FliW is a bacterial flagellar assembly factor. The site considered here was a patch of loops, short helices and strands, with hydrophobic side chains and exposed backbone bordered by charged residues.

Target sequence: MIRMSPLLCRKRHMKDEVIRFKHVRFEEQEVSRERVIEFPDGVPGFEQFKSFAVFSNPESEPFQWLLSIENEQLGFVVINPLMIWAEYDPRISREDLKSLEVDDPEDVVIYTIVTLTDDPMGVTANLSGPILLNSANMKARQLALLDDRYTTKHKILDTLQV

Starting nanobody: EVQLVESGGGLVQPGGSLRLSCAASGFTDNEIASYWVRQAPGKGLEWVATIITANGDPYYVDSVKGRFTISRDNAKKSLYLQMNSLRAEDTAVYYCARLALEDDSDSDYYDLRNYRGQGTLVTVSS

Co-folded model of the target and the binder:
């Protein structure tokens, strides 16, 4: 049994610190603090929850899980939209990018939330509300695009053909 | 201006291998993903593989998993697709593509722009 006082830990322990959390989708999990994703404004509809992590397993690739580390019941299935629509090219407002403090565009990662159903033909992705992550500071925001080409309920199998 | 040039296509027998290359010029350091799409005769564009710039994670369409490997040379900004165990249904024009985040200083927006090369033909036939 090991007891450590967090007040006695120096900042180098912060780089090696892991956060353990429990989620209904996964048993007890660990995530390095450096991989925790912060949503400063939360996720729309769940604004009080700001800290998340992305998990995947080989069985569900290319889908991944965006799990709250604060609420064991809250998680989303996500996918990079280029895997379901090769010509996805939305316009992003300057205000949205400024809020993420993006200095290097190559640090940007994009996800879209997927809604699963029992009917595979009914599985959808929210292409008008992408999540942008700045991997340099691990801040993320779900955007609301003003682009008429994209919907919140894009049926994945309509464009994922092979 | 950005230019993408694919090479390495050709005629190959079923079960054979090819390595596609994509050279980029005129690039600024603003791409967030690099990917391959293909177009079989008489069909639309189909996503094949993506590599994420921020962390190097690769993703593949199910029909090519275990047979194709996407990779990127960070220093040269070159993109590759190693294709093994080729099948007749892999016959297509293969396009290298990039998603870039572009600053349009004359507007309230940044553009996520898709760039695509001219393509290289892969024919898998006996």
């Amino acid at each position: 049994m090991i007891r450590m006082s967090p007040l006695l830990c120096r900042k180098r322990h912060m780089k090696d610190e892991v956060i353990r959390f429990k989620h209904v989708r996964f048993e007890e999990q660990e995530v390095s603090r450096e991989r925790v994703i912060e949503f400063p404004d939360g996720v729309p509809g769940f604004e009080q929850f700001k800290s998340f992590a992305v998990f995947s397993n080989p069985e569900s690739e290319p889908f991944q899980w965006l799990l709250s580390i604060e609420n064991e019941q809250l998680g989303f299935v996500v996918i990079n939209p280029l895997m379901i629509w090769a010509e996805y090219d939305p316009r992003i407002s300057r205000e949205d990018l400024k809020s993420l403090e993006v200095d290097d565009p190559e640090d940007v990662v994009i996800y879209t939330i997927v809604t699963l159903t029992d009917d595979p033909m009914g599985v959808t992705a929210n292409l008008s509300g992408p999540i942008l992550l700045n991997s340099a500071n691990m801040k993320a925001r779900q955007l609301a695009l003003l682009d008429d080409r994209y919907t919140t309920k894009h049926k994945i199998l309509d464009t994922l053909q092979v | 201006e950005v230019q993408l040039v694919e090479s390495g296509g050709g005629l190959v027998q079923p079960g054979g291998s090819l390595r596609l290359s994509c050279a980029a010029s005129g690039f600024t350091d603003n791409e967030i993903a690099s990917y391959w799409v293909r177009q079989a005769p008489g069909k639309g564009l189909e996503w094949v593989a993506t590599i994420i710039t921020a962390n190097g994670d690769p993703y593949y369409v199910d029909s090519v998993k275990g047979r194709f490997t996407i990779s990127r040379d960070n220093a040269k900004k070159s993109l590759y697709l190693q294709m093994n165990s080729l099948r007749a249904e892999d016959t297509a024009v293969y396009y290298c593509a990039r998603l870039a985040l572009e600053d349009d200083s004359d507007s309230d927006y940044y553009d996520l722009r898709n760039y695509r090369g001219q393509g290289t033909l892969v024919t898998v036939s006996s």

All structures and binding effects below were computed rather than measured, so they may not hold in an experiment. Each variant carried mutations in the nanobody and was compared with the baseline, meaning the best design up to that point.

### Variant 1: position 110

Changing Y to V at position 110 made the nanobody more likely to bind, by the model, and became the baseline. Both versions of this CDR3 residue made a backbone hydrogen bond with target I92 and rested against target R94 and L97. The smaller valine preserved those contacts, but they did not explain its advantage.

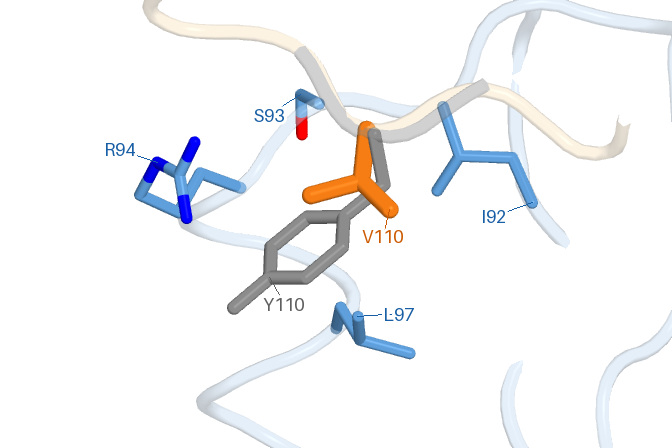
Y to V at position 110, with the old side chain gray, the new one orange, and target I92, S93, R94 and L97 blue. Dashes in these pictures mark polar contacts in a single prediction; the text goes by what most predictions agree on, which may be fewer bonds.

### Variant 2: positions 31 and 99

E to V at position 31, with L to K at position 99, was expected to give a stronger binder, and both were kept. Residue 31 in CDR1 only grazed target E106 either way. In CDR3, K99 retained the contact with target L82 and added hydrogen bonds to the backbone of target A86 and Y88, while binder Y35 lost its bond to that A86.

Lysine plausibly suited the spot because it has a greasy stem and a tip that can bond to carbonyls. Removing a negative charge near target E106 may also have helped.

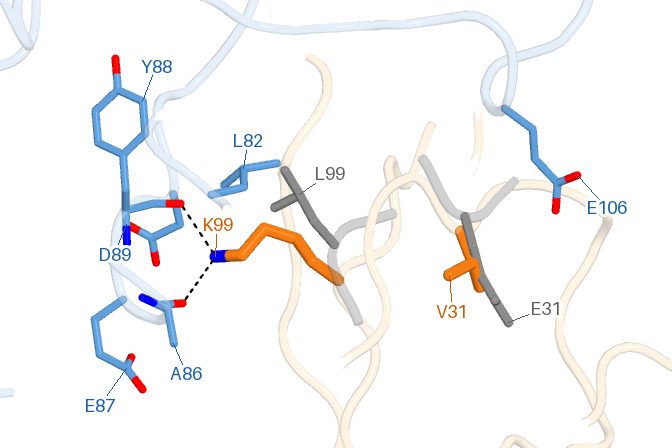
L to K at position 99 and E to V at position 31, with target L82, A86, Y88, D89 and E106.

### Variant 3: position 99

With K to P at position 99, the model judged binding far less likely, so lysine stayed. No reliable bound arrangement emerged, leaving no new contacts to inspect. Proline cannot supply lysine's hydrogen bonds to target A86 and Y88, and its ring may have distorted the base of CDR3.

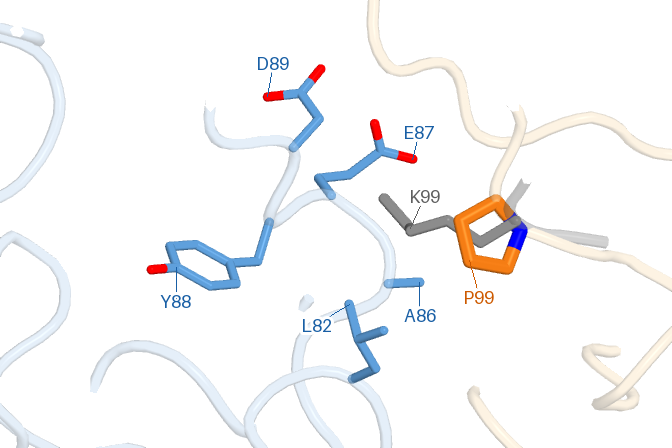
K to P at position 99, overlaid on the earlier design's pose beside target L82, A86, Y88 and D89.

### Variant 4: positions 29 and 57

Pairing D to S at position 29 with D to N at position 57 left predicted binding about the same, and neither was kept. In CDR1, serine removed a negative charge near target E106 but made only glancing contact. Residue 57 in CDR2 had no consistent partner in either form. Relieving an apparent repulsion brought no net benefit in this pair.

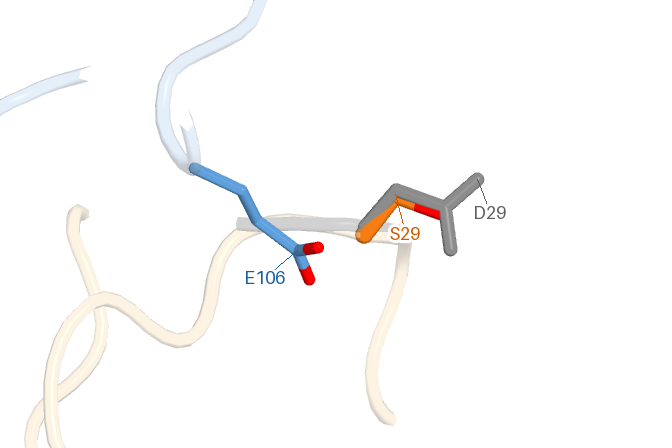
D to S at position 29, beside target E106.

### Variant 5: positions 105 and 111

The variant with S to D at position 105 and D to Y at position 111 was about as likely to bind, by the model, and the baseline stood. Within CDR3, residue 105 still only brushed target R94, whereas Y111 settled against target R91. Aromatic rings often lie well against arginine, but any gain may have been offset by binder T50 losing its hydrogen bond to target M83.

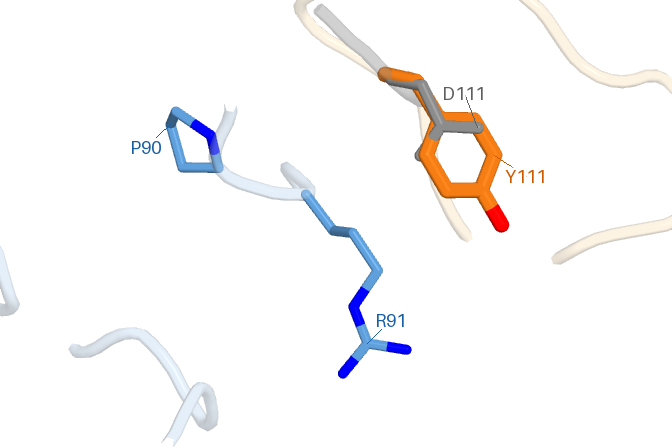
D to Y at position 111, with target P90 and R91.

### Variant 6: position 105

S to E at position 105 made no real difference to predicted binding and was dropped. Like serine and aspartate, glutamate hardly reached target R94. An opposite charge nearby was not enough to produce a salt bridge.

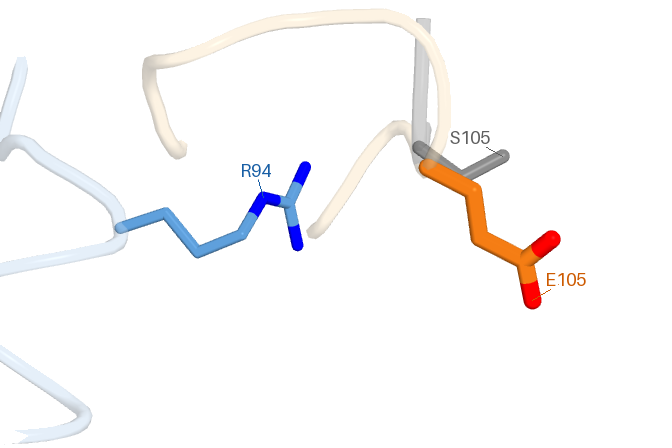
S to E at position 105, near target R94.

### Variant 7: positions 32 and 57

A weaker binder was expected from I to N at position 32 plus D to Q at position 57, so neither was retained. In CDR1, I32 had leaned on target L82, while asparagine instead bonded to the backbone of target P105 and V108. Binder Q57 only skimmed target E61, and binder N30 lost its backbone bond to target E106. Trading hydrophobic contact for polar bonds may have been the cost, although the mutations were not separated.

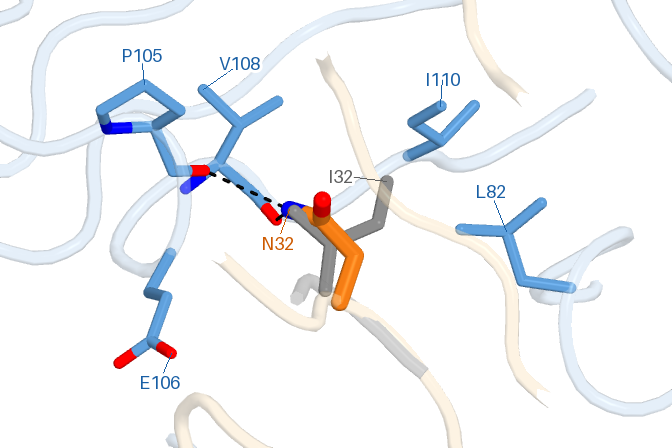
I to N at position 32, among target L82, P105, E106, V108 and I110.

### Variant 8: position 112

L to H at position 112 raised the modelled likelihood of binding and joined the baseline. This CDR3 leucine had touched target L82, P90 and I92. Histidine lay against target D89 and P90 and hydrogen bonded to the latter's backbone, suggesting that a polar ring suited this loop.

Contacts also shifted elsewhere. Binder D29 gained contact with target D104 and a backbone bond with target E106, while binder W47 let go of target M83 and I84.

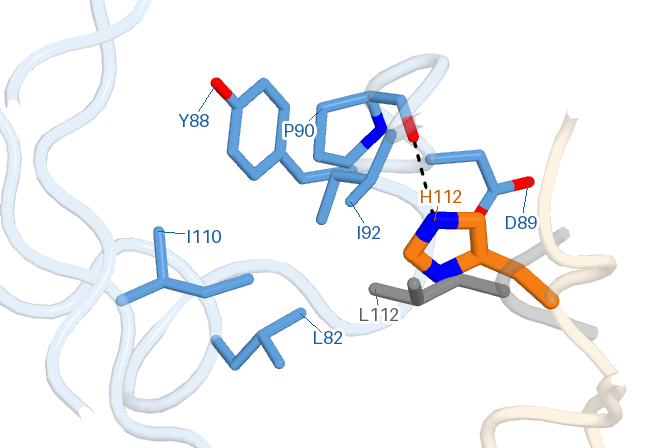
L to H at position 112, with target L82, D89, P90 and I92.

### Variant 9: positions 59 and 107

Together, Y to F at position 59 and S to G at position 107 made binding less likely, by the model, and were discarded. F59 in CDR2 stayed against target P62, M83 and I84 but lost tyrosine's contact with target E61. In CDR3, residues 107 and 105 lost their backbone bonds to target R94. The missing tyrosine hydroxyl, the extra flexibility of glycine, or both could have been responsible.

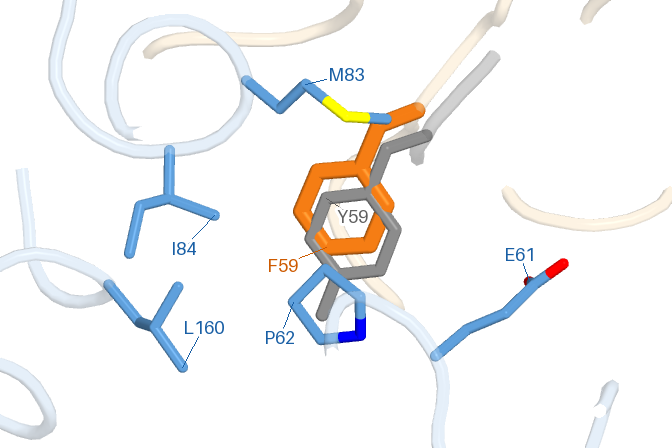
Y to F at position 59, with target E61, P62, M83 and I84.

### Variant 10: positions 31 and 50

V to R at position 31 with T to L at position 50 was expected to be a far weaker binder, leaving the baseline unchanged. Binder R31 gained a salt bridge to target E106, but binder D29 lost its backbone bond to that residue. In CDR2, L50 still touched target M83 but could not reproduce threonine's hydrogen bond to its backbone. Either loss, or leucine's added bulk, might have outweighed the new charge pair.

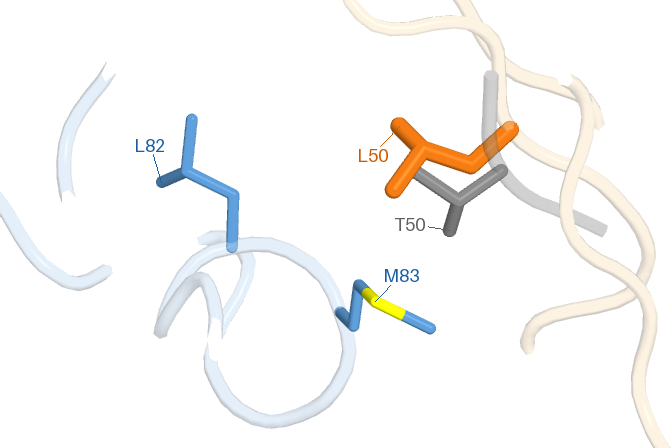
T to L at position 50, beside target L82 and M83.

### Variant 11: position 52

After I to Q at position 52, the nanobody was much less likely to bind, by the model, and isoleucine stayed. This CDR2 residue had covered target L82 and M83. Glutamine instead touched target V109 and hydrogen bonded to target N80, and binder D29 again lost its backbone bond. As a lone mutation, it gave clearer evidence that this hydrophobic patch favored a nonpolar partner.

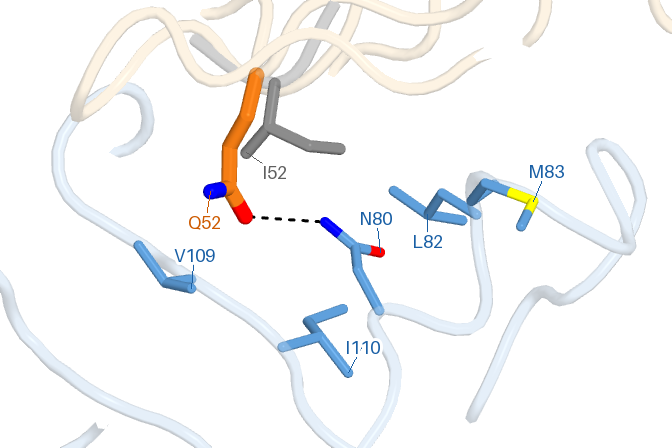
I to Q at position 52, with target N80, L82, M83 and V109.

### Variant 12: position 29

On its own, D to S at position 29 gave a weaker predicted binder and was not kept. Despite their like charges, binder D29 now sat against target D104 and E106, with a backbone bond to the latter. Serine scarcely reached target E106, and new bonds to it from binder N30, V31 and R72 apparently did not compensate. The same mutation had been part of a neutral pair in variant 4, perhaps because aspartate then had less to lose.

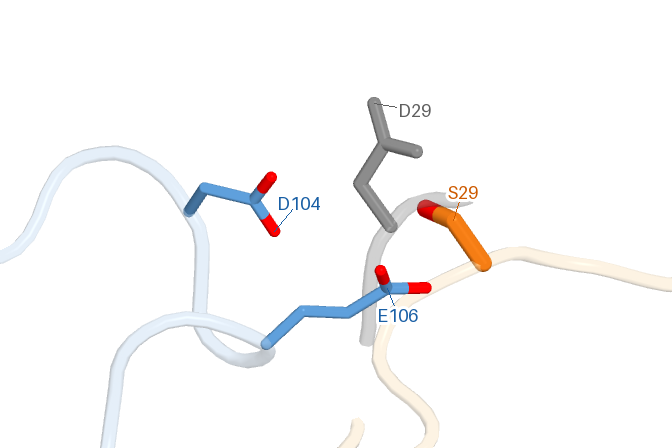
D to S at position 29, near target D104 and E106.

### Variant 13: positions 58 and 110

P to K at position 58 and V to Y at position 110 were expected to make a stronger binder, and both entered the baseline. K58 in CDR2 only brushed target E61 and M83. Binder V110 had by now retained just its backbone bond to target I92, and the restored tyrosine added contact with target I92, S93, R94 and L97. Binder D57 also gained a hydrogen bond to target Q64, and binder R72 a salt bridge to target E106.

Tyrosine's broader coverage may have helped in this setting, but valine had been preferred in variant 1. Removing proline could equally have freed CDR2 to fit better.

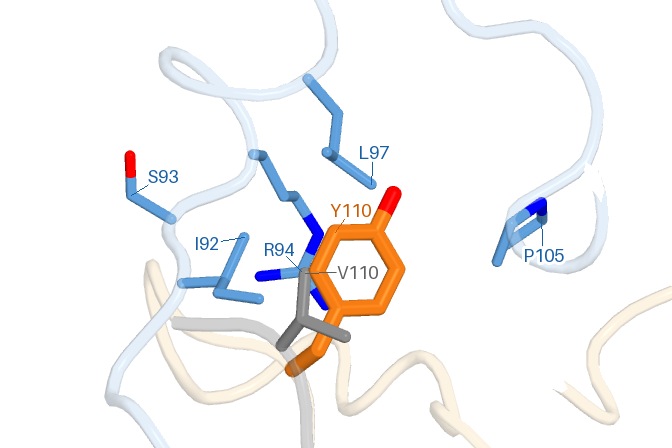
V to Y at position 110, with target I92, S93, R94, L97 and P105.

### Variant 14: positions 35 and 59

Modelled binding held about level with Y to M at position 35 and Y to L at position 59, and the baseline stood. M35 in CDR1 gave up a hydrogen bond to the backbone of target L82. Binder L59 lost target I84 but still covered target E61, P62 and M83. A new salt bridge from framework K65 to target E61 may have balanced these losses.

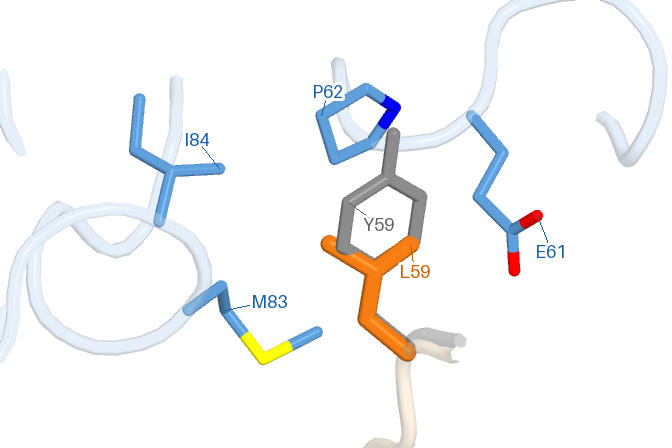
Y to L at position 59, beside target E61, P62, M83 and I84.

### Variant 15: position 58

K to V at position 58 was expected to bind about equally well, so lysine remained. Neither side chain made much contact with target M83, suggesting that lysine itself was not essential to variant 13. Framework R72 and K77 lost their salt bridges to target E106 without an evident net cost.

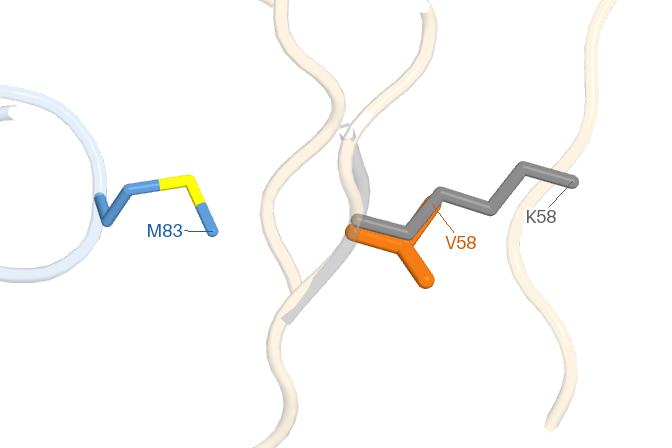
K to V at position 58, near target M83.

### Variant 16: positions 29 and 32

Combining D to R at position 29 with I to Y at position 32 made binding far less likely, by the model, and neither was carried forward. Despite its opposite charge, binder R29 hardly met target E106 and lost aspartate's contacts. Binder Y32 still touched target L82, but binder A33 lost that contact, and binder T50 and I52 came off target M83. The larger ring may have crowded the patch, though its share of the effect was not isolated.

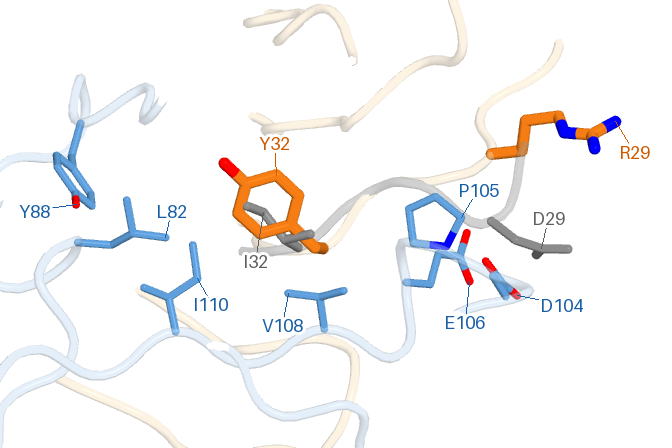
I to Y at position 32 and D to R at position 29, with target L82, D104, P105, E106 and V108.

### Variant 17: position 57

D to I at position 57 was expected to yield a weaker binder, and aspartate stayed. Isoleucine kept contact with target M83 but could not hydrogen bond to target Q64, and binder D29 lost its backbone bond to target E106. The polar contact at position 57 probably mattered by this stage, whereas it had been absent when asparagine was tolerated in variant 4.

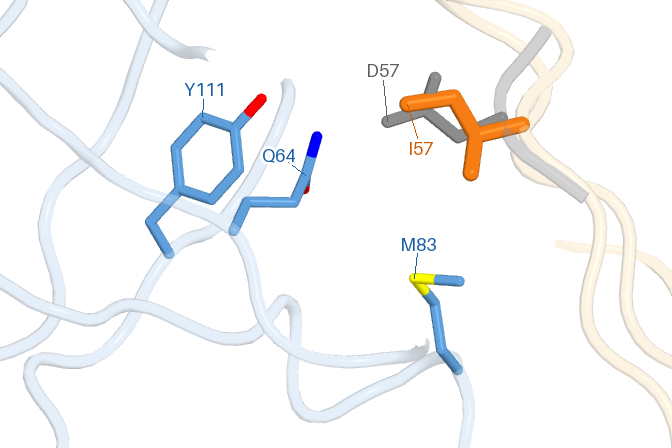
D to I at position 57, with target Q64, M83 and Y111.

### The overall result

Variant 13 ranked best and was far more likely to bind than the start, by the model, with a confidently predicted interface. Its net mutations were E to V at position 31, P to K at position 58, L to K at position 99 and L to H at position 112.

Final sequence: EVQLVESGGGLVQPGGSLRLSCAASGFTDNVIASYWVRQAPGKGLEWVATIITANGDKYYVDSVKGRFTISRDNAKKSLYLQMNSLRAEDTAVYYCARKALEDDSDSDYYDHRNYRGQGTLVTVSS

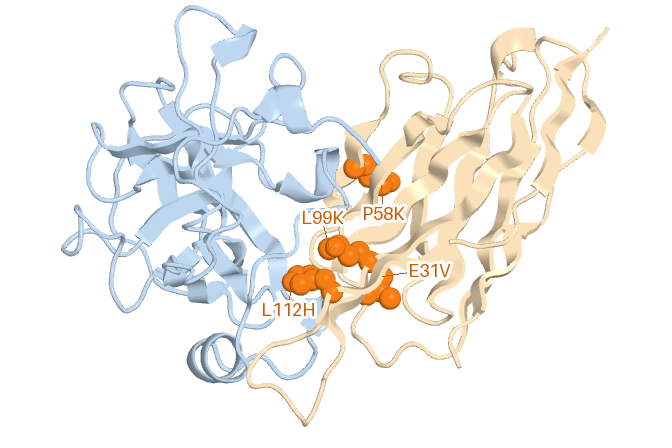
The whole final complex, with the target pale blue, the binder pale orange and side chains that differ from the start as orange spheres.

The predictions favored covering target L82 and M83 with compact hydrophobic side chains, most clearly binder I52 and probably I32. Around that patch they favored side chains able to hydrogen bond: binder K99 and H112 to the backbone of target A86 and P90, and binder D57 to target Q64. CDR3 also held target I92 and R94 through its backbone, with either valine or tyrosine workable at position 110. Binder D29 was preferred to serine once it had engaged target D104 and E106.

The predictions argued against proline at binder position 99 and glutamine at 52. Less certainly, because the mutations came in pairs, they disfavored polar or bulky residues at 32, leucine at 50 and glycine at 107. They gave no support to matching charges by proximity alone, since acids at binder position 105 changed little and the variants with arginine at 29 or 31 were expected to be much weaker binders.